# Designing a Helical Binder for a Trafficking Protein Particle Complex Subunit

The target is the trafficking protein particle complex subunit 2-like protein from fabids, possibly a single domain of it.

Target sequence: MIVCVAVVGHQNNPLYIQSFTEADDALKLHHIVHCSLDVVDERVNNPKKSGPMLNETFLGLLYPIENYKVYGYLTNTKVKFILVTTDLDVKDADVRNFFRRFHAAYVDAVSNPFHVPGKKITSRTFAERVSTIVKSFGFSSAG

Starting binder: GNLSKKDFEKLLDEVYEEVKKELKSEKDKEILKKIFSKNYEYMFELPYEEYSKKEMSRMIRRILKAMLKIYKAHQ

Here is the predicted structure of the unmutated complex.
Amino acid sequence: MIVCVAVVGHQNNPLYIQSFTEADDALKLHHIVHCSLDVVDERVNNPKKSGPMLNETFLGLLYPIENYKVYGYLTNTKVKFILVTTDLDVKDADVRNFFRRFHAAYVDAVSNPFHVPGKKITSRTFAERVSTIVKSFGFSSAG
Amino acid sequence: GNLSKKDFEKLLDEVYEEVKKELKSEKDKEILKKIFSKNYEYMFELPYEEYSKKEMSRMIRRILKAMLKIYKAHQ
């Protein structure tokens, strides 16, 4: 089950964060997202030995913590996506599919001419699409 | 560049001991031991094959410190 998703700007500023749990757990999930930024930075500041990965978008598992797994994704504009799940058996392929759909929703939201680059995403359409993508997660992998 | 699973296991244990030794508090050392043990099997899901020993060492260190910080704030 996806319990939190976030969009974090190039300067590690939060642009969007949504939890899908009780309010008491949301603060912990926001803290987990915040603490993941150092791990993301370490991944993106270290080019792989086989050459630059300029278009590498899926970062894989960032770290496990308690009953959570935290996954990362980097856009070509250096915006970061963070996913927190309680599904300890989740497959990388399912997380890749989530990020692909999430990225498409993000692109649509920031392509709106009224959106201010680098500012928080306040689009209701984006929030609704994110909720739909989150709710559909796991049902596709069950099929 | 490509770490084998055996190389990663050795590195993970080495970095854990280094981080533990740096902690000033015996309570913090016990907390780190607990969270390391609880999350040990899932650490092998990190994409360690994509990184050098030096790069993965820094990543493991960041991860262990993040885990400790989160646990202390929410216990």

All structures here are computed, and each reported effect on binding comes from a computational score of the interface, not from an experiment.

## 1. Glu50 to Asp and Ile70 to Pro

Two edits were made to the starting binder, the first incumbent. Glu50, in a loop, only brushed the target's Lys48. Ile70, in helix 3, lay against the target's Ile32, Cys35, Tyr63 and Ile65. The mutant was a poorer predicted binder, so the incumbent stayed. Asp50 formed a salt bridge with Lys48, but Pro70 kept only Cys35 of the old contacts and added His31. Proline fits badly inside a helix, which may explain the loss, though the edits were not tested apart.

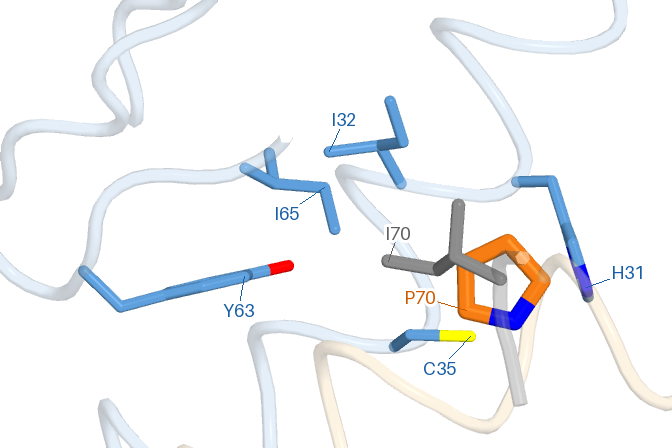
Ile70 to Pro, with the old side chain in gray, the new one in orange and the target's His31, Ile32, Cys35, Tyr63 and Ile65 in blue. The close-ups each come from a single predicted structure, whose polar contacts are dashed; a bond that most other predictions lack is treated as absent in the text.

## 2. Ala66 to Trp and Lys69 to Met

Both edits fell in helix 3. Ala66 made slight contact with the target's Cys35, and Lys69 grazed His31 and Cys35. This mutant, too, was a poorer predicted binder than the incumbent, which was kept. Trp66 covered the target's Cys35 and Asp38, while Met69 held no steady contact. Elsewhere, the binder's Asn39 lost its hydrogen bond to the backbone of the target's Glu66. Tryptophan may simply have been too bulky here.

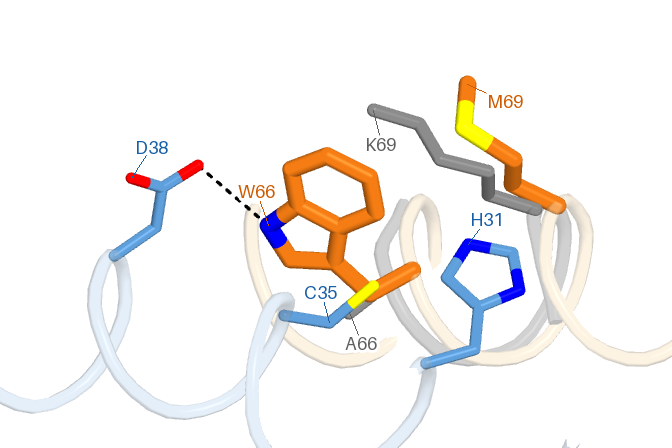
Ala66 to Trp and Lys69 to Met, near the target's His31, Cys35 and Asp38.

## 3. Glu50 to Arg and Met59 to Trp

Loop residue Glu50 was edited again, this time to a positive side chain. Met59, in helix 3, rested on the target's Glu42 and Arg43. With both edits in place, the mutant was a far poorer predicted binder, and the incumbent was unchanged. Neither new side chain could be placed reliably, so the contacts offer no explanation.

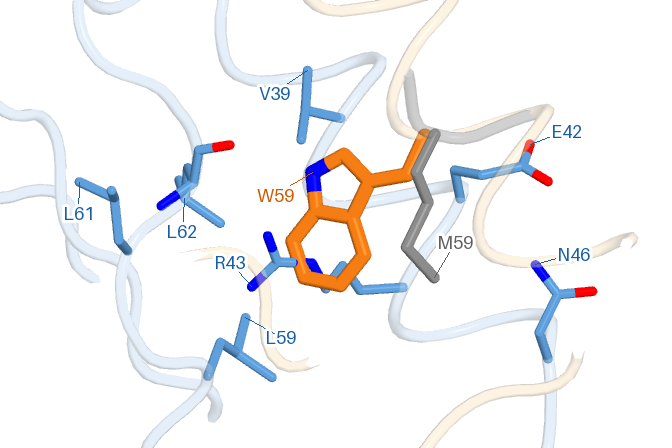
Met59 to Trp, laid onto the earlier design's pose, near the target's Val39, Glu42, Arg43, Asn46, Leu59, Leu61 and Leu62.

## 4. Val15 to Thr and Tyr42 to Gly

Val15, in helix 1, had no steady contact with the target. Tyr42, in helix 2, packed against the target's Pro64, Lys69 and Leu88. The mutant was a better predicted binder and became the new incumbent, carrying both edits forward. Gly42 was left only near Leu61 and Pro64, and Thr15 still touched nothing. Around them, the binder's Tyr51 gained Lys48 and its Arg62 gained Val39. The contacts do not clearly explain why giving up a large aromatic side chain should help, nor which edit mattered.

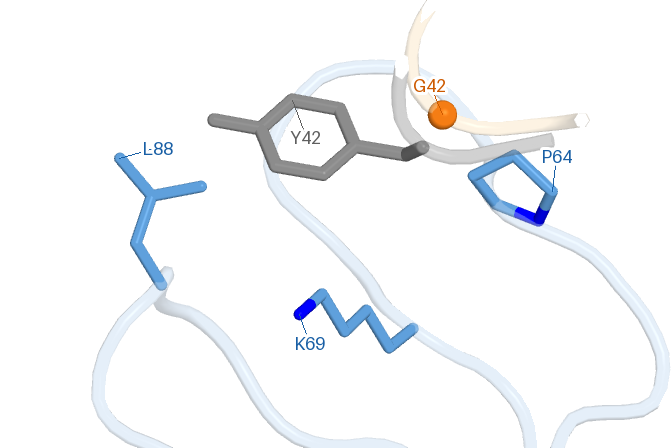
Tyr42 to Gly, near the target's Pro64, Lys69 and Leu88.

## 5. Gly1 to Asp and Lys38 to Tyr

Gly1, at the start of the chain, touched nothing on the target. Lys38, in helix 2, came close only to the target's Glu66. The outcome was a far poorer predicted binder, and the incumbent held. Neither new side chain had a trustworthy position. Tyrosine does remove a positive charge near an acidic residue, but that contact was slight, and the size of the drop remains unexplained.

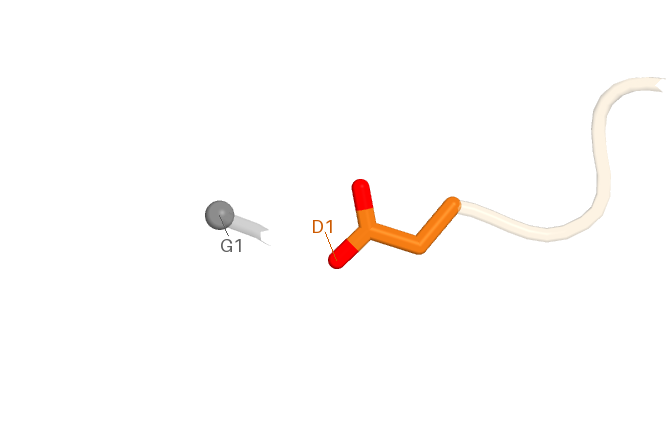
Gly1 to Asp, laid onto the earlier design's pose, with no target residue close enough to be drawn.

## 6. Tyr51 to Lys and Arg58 to Gln

Loop residue Tyr51 lay against the target's Arg43 and Lys48. Arg58, in helix 3, formed a salt bridge with the target's Glu42 and a hydrogen bond to Asn46. Together the edits made a far poorer predicted binder, so the incumbent stayed. Lys51 sat close to Lys48, and Gln58 merely skimmed Glu42 and Asn46. The likely reason is charge: one edit set two positive groups near each other, and the other ended a salt bridge.

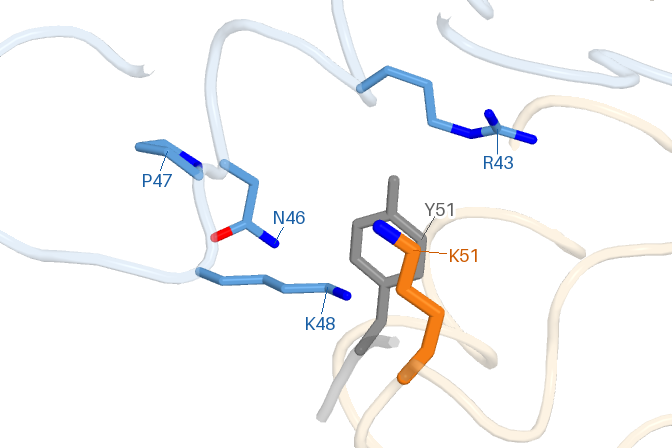
Tyr51 to Lys, near the target's Arg43, Asn46, Pro47 and Lys48.

## 7. Glu50 to Arg and Tyr51 to His

In the incumbent, Glu50 packed on the target's Lys48 and hydrogen-bonded with Lys49 and Ser50. Its neighbor Tyr51 covered Arg43 and Lys48. Despite the change to both, the mutant was about as good a predicted binder as the incumbent, which was retained. Arg50 now lay near the target's Arg96, a like charge, and His51 only grazed Arg43. The lost contacts would suggest a penalty, and nothing gained accounts for its absence. Since Arg50 was tolerated here, Met59 to Trp becomes the likelier culprit in mutant 3, although the incumbent had changed in between.

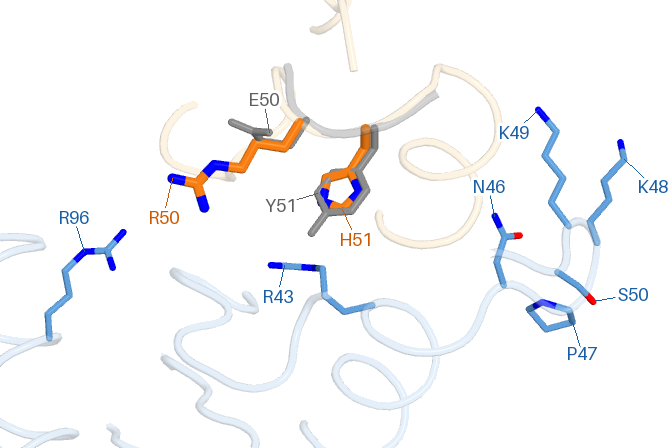
Glu50 to Arg and Tyr51 to His, near the target's Arg43, Asn46, Pro47, Lys48, Lys49, Ser50 and Arg96.

## 8. Glu45 to Tyr and Lys69 to Phe

Glu45, in helix 2, formed a salt bridge with the target's Lys69. The binder's own Lys69, in helix 3, packed on the target's Cys35. Replacing both with aromatic residues gave a far poorer predicted binder, and the incumbent remained. Tyr45 came near Leu61 only, while Phe69 kept Cys35. Loss of the salt bridge at position 45 is the plainest explanation, though Phe69 may have contributed.

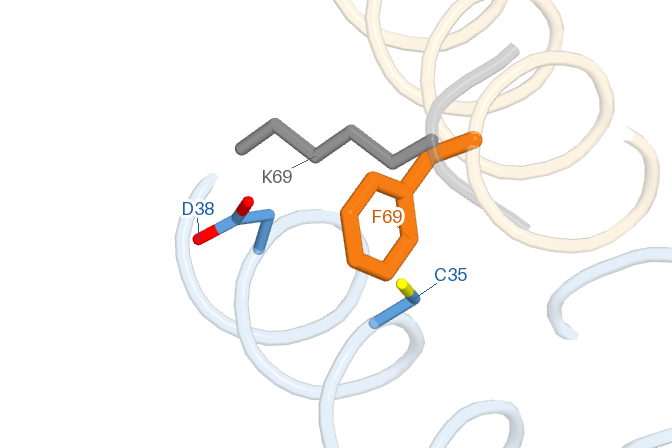
Lys69 to Phe, near the target's Cys35 and Asp38.

## 9. Glu45 to Trp and Arg58 to Tyr

These edits struck both acid-base pairs at once: Glu45 with the target's Lys69, and Arg58 with the target's Glu42. The mutant was a far poorer predicted binder, leaving the incumbent in place. Trp45 actually reached more of the target, packing on Leu61, Pro64, Lys69 and Leu88, and Tyr58 still packed on Glu42. Broad contact apparently did not make up for two lost salt bridges.

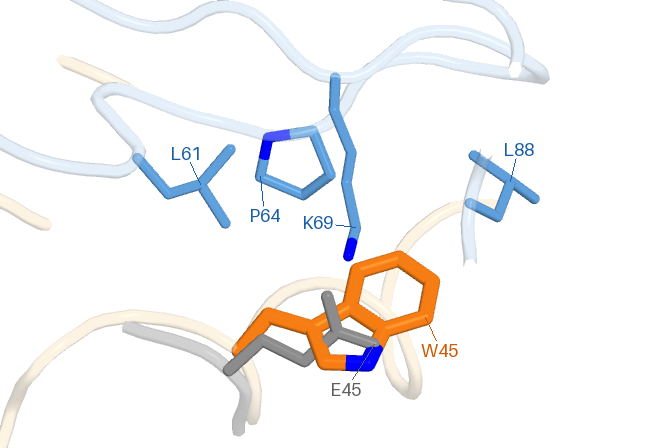
Glu45 to Trp, near the target's Leu61, Pro64, Lys69 and Leu88.

## 10. Ile63 to Val and Ala66 to Leu

Both residues sat in helix 3. Ile63 packed on the target's Val39 and Tyr63, and Ala66 on Cys35. Predicted binding fell sharply: this was a far poorer predicted binder, and the incumbent stood. Val63 kept only Tyr63, whereas Leu66 held Cys35 and added Tyr63. The binder's Arg58 also lost its contacts with Glu42 and Asn46. Leucine's extra bulk may have disturbed the fit, as tryptophan's may have done at the same position.

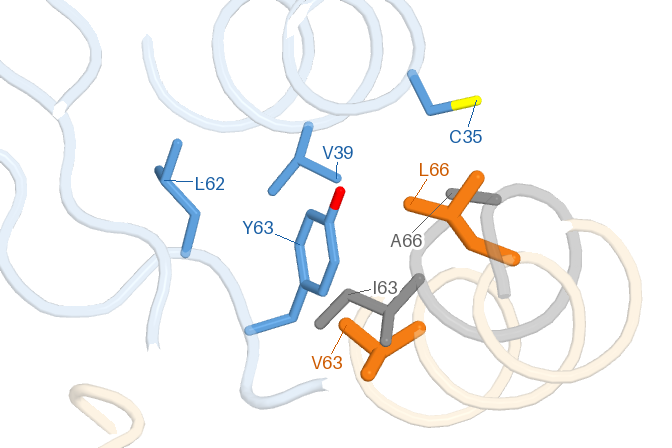
Ile63 to Val and Ala66 to Leu, near the target's Cys35, Val39, Leu62 and Tyr63.

## 11. Met43 to Phe and Glu55 to His

Met43, in helix 2, packed on the target's Pro64, and Glu55, in helix 3, on Asn46. The edited pair made a poorer predicted binder, so the incumbent was kept. Phe43 barely reached Pro64, while His55 held Asn46 and added a hydrogen bond to it. Stiffer phenylalanine may have suited the site less well than flexible methionine, but the edits were not separated.

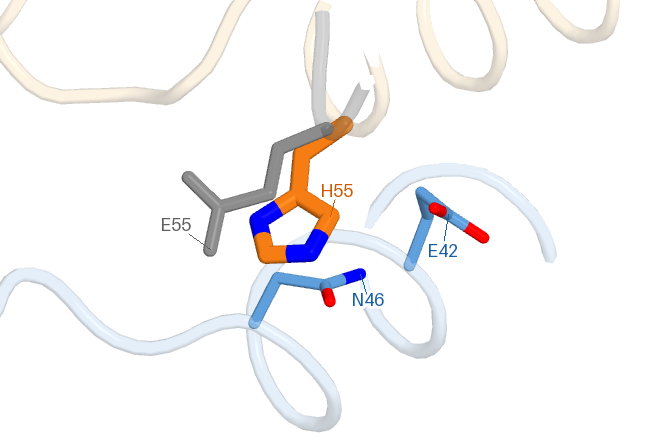
Glu55 to His, near the target's Glu42 and Asn46.

## 12. Leu46 to Lys and Ala73 to Asp

Leu46, in a loop, covered the target's Leu61. Ala73, near the end of helix 3, packed on His31. Introducing a charge at each position yielded a far poorer predicted binder, and the incumbent was unchanged. The new side chains could not be placed with confidence. A likely factor is that lysine put a charge where leucine had met a greasy neighbor.

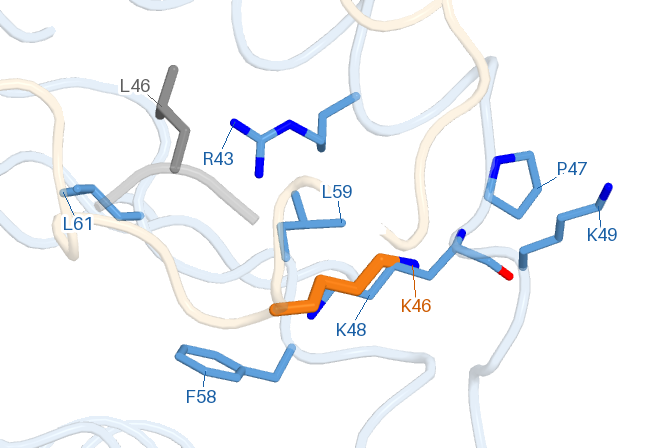
Leu46 to Lys, laid onto the earlier design's pose, near the target's Arg43, Pro47, Lys48, Lys49, Phe58, Leu59 and Leu61.

## 13. Gly1 to Asp and Ile70 to Val

Gly1 still had no steady contact. Ile70 packed on the target's Ile32, Cys35 and Ile65. The mutant was a poorer predicted binder, and the incumbent stayed. Val70 touched the same three residues, and Asp1 only approached Lys49. Valine is smaller and offers less greasy surface, which may account for the loss, but Asp1 cannot be ruled out.

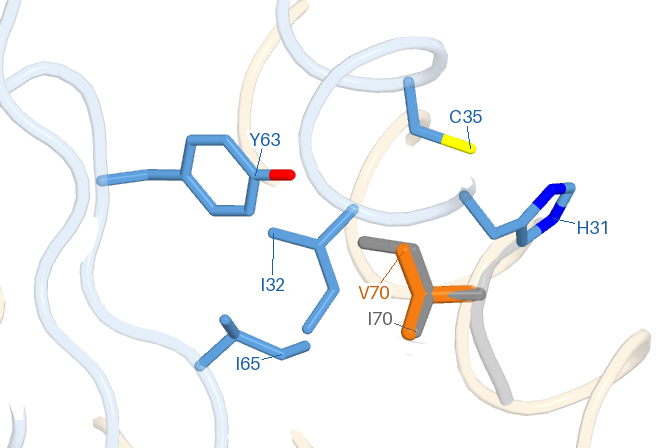
Ile70 to Val, near the target's His31, Ile32, Cys35, Tyr63 and Ile65.

## 14. Tyr51 to Gln and Arg58 to Asn

Tyr51 again began against the target's Arg43 and Lys48, and Arg58 in its salt bridge with Glu42. These polar, uncharged replacements gave a poorer predicted binder, and the incumbent was retained. Gln51 only neared Asn46, and Asn58 only neared Glu42. The missing salt bridge is again a plausible cause.

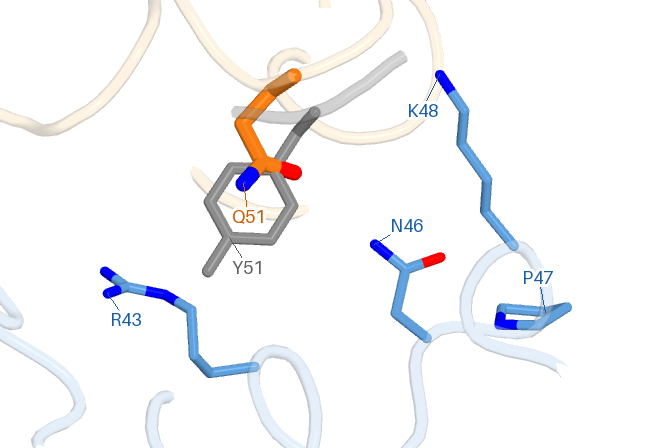
Tyr51 to Gln, near the target's Arg43, Asn46, Pro47 and Lys48.

## 15. Glu45 to Ser and Ile63 to Val

Glu45 held the target's Lys69, and Ile63 packed on Val39 and Tyr63. The mutant was a far poorer predicted binder, so the incumbent remained. Ser45 just brushed Leu61, but Val63 preserved both of its predecessor's contacts. That points toward the lost charge at position 45.

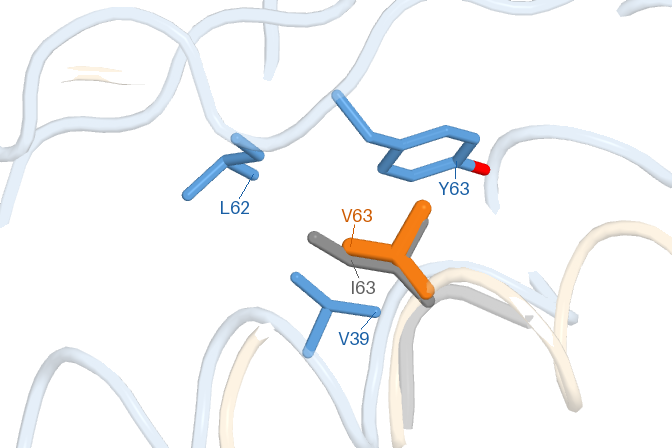
Ile63 to Val, near the target's Val39, Leu62 and Tyr63.

## 16. Glu45 to Asp and Ile63 to Leu

The same two positions received closer substitutes: aspartate keeps the negative charge on a shorter side chain, and leucine rearranges isoleucine's carbons. Even so, the result was a far poorer predicted binder, and the incumbent held. Neither residue was reliably placed. Aspartate may have been too short to reach Lys69, but Leu63 could share the blame.

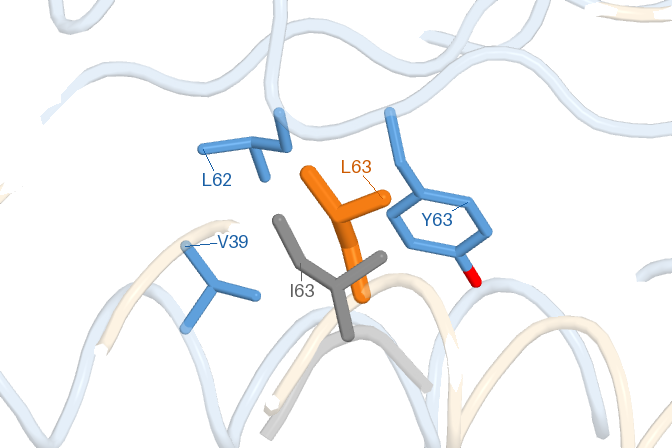
Ile63 to Leu, near the target's Val39, Leu62 and Tyr63.

## 17. Asn39 to Gln and Ala66 to Val

Asn39, in helix 2, hydrogen-bonded to the backbone of the target's Glu66, and Ala66 packed on Cys35. Here the mutant was a better predicted binder and became the incumbent, with both edits carried forward. Gln39 kept the hydrogen bond and added packing on Pro64 and Ile65. Val66 kept Cys35 and added Val39 and Tyr63. Modest gains in size probably covered more of the surface, though neither edit can claim the credit alone.

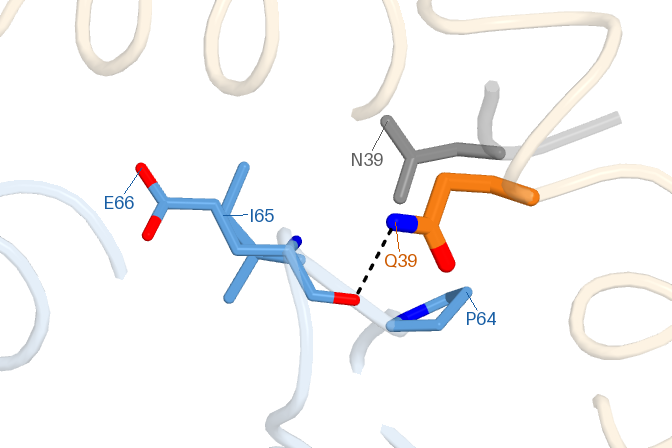
Asn39 to Gln, near the target's Pro64, Ile65 and Glu66.

## 18. Pro47 to Tyr and Arg62 to Gln

Pro47, in a loop, packed on the target's Arg43. Arg62, in helix 3, lay against Asp38, Val39 and Glu42. Changing both produced a far poorer predicted binder, and the incumbent stayed. Tyr47 held nothing steadily, and Gln62 kept only Glu42. Removing a positive charge beside two acidic residues probably hurt.

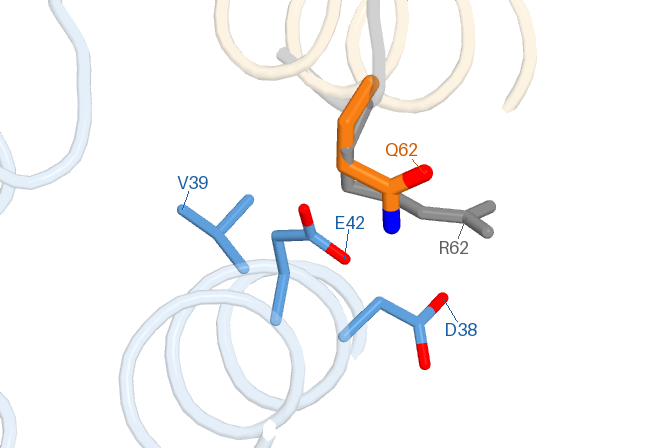
Arg62 to Gln, near the target's Asp38, Val39 and Glu42.

## 19. Glu55 to Gln and Ile63 to Val

Glu55 packed on the target's Asn46, and Ile63 on Val39 and Tyr63. The mutant was about as good a predicted binder as the incumbent, which was therefore kept. Gln55 hydrogen-bonded to the backbone of the target's Pro47, and Val63 retained both contacts. Valine's similar greasy character probably made it an adequate stand-in.

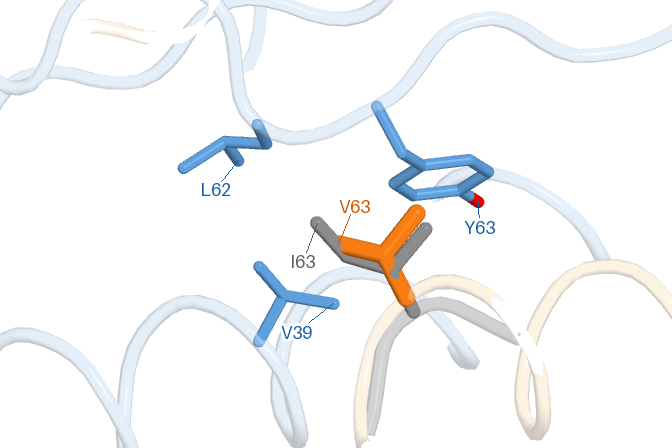
Ile63 to Val, near the target's Val39, Leu62 and Tyr63.

The overall best was mutant 17, a far better predicted binder than the starting design. It carries Val15 to Thr, Asn39 to Gln, Tyr42 to Gly and Ala66 to Val.

Final binder: GNLSKKDFEKLLDETYEEVKKELKSEKDKEILKKIFSKQYEGMFELPYEEYSKKEMSRMIRRILKVMLKIYKAHQ

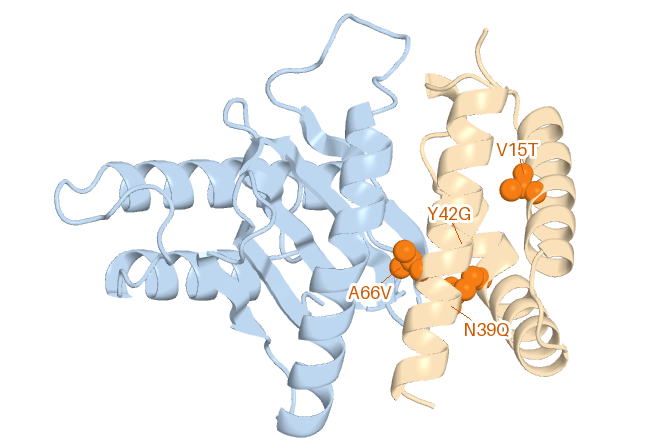
The whole final complex, with the target in pale blue, the binder in pale orange and the side chains that differ from the start as orange spheres.

## What this target wants from a binder

The predictions favor a greasy helix 3 flanked by well-placed charges. Position 70 wants isoleucine against the target's Ile32, Cys35, Tyr63 and Ile65; proline and valine both appeared in poorer mutants. Position 63 accepts isoleucine, and probably valine. Position 66 seems to want the middling size of valine, since leucine and tryptophan came with losses.

Charge matters as well. Glutamate at 45 faces the target's Lys69, and every replacement tried there, even aspartate, accompanied a large loss. Arginine at 58 faces the target's Glu42, and all three substitutes fared worse. Arginine at 62 is probably worth keeping beside Asp38 and Glu42.

In helix 2, glutamine at 39 and glycine at 42 belong to the best design, while leucine at 46 suits the target's Leu61. The loop at 50 and 51 looks more forgiving, although lysine at 51 risks repulsion from Lys48. What to avoid is proline within helix 3, oversized side chains at 66 and broken charge pairs. Because edits came in pairs, each lesson is a lead to test singly.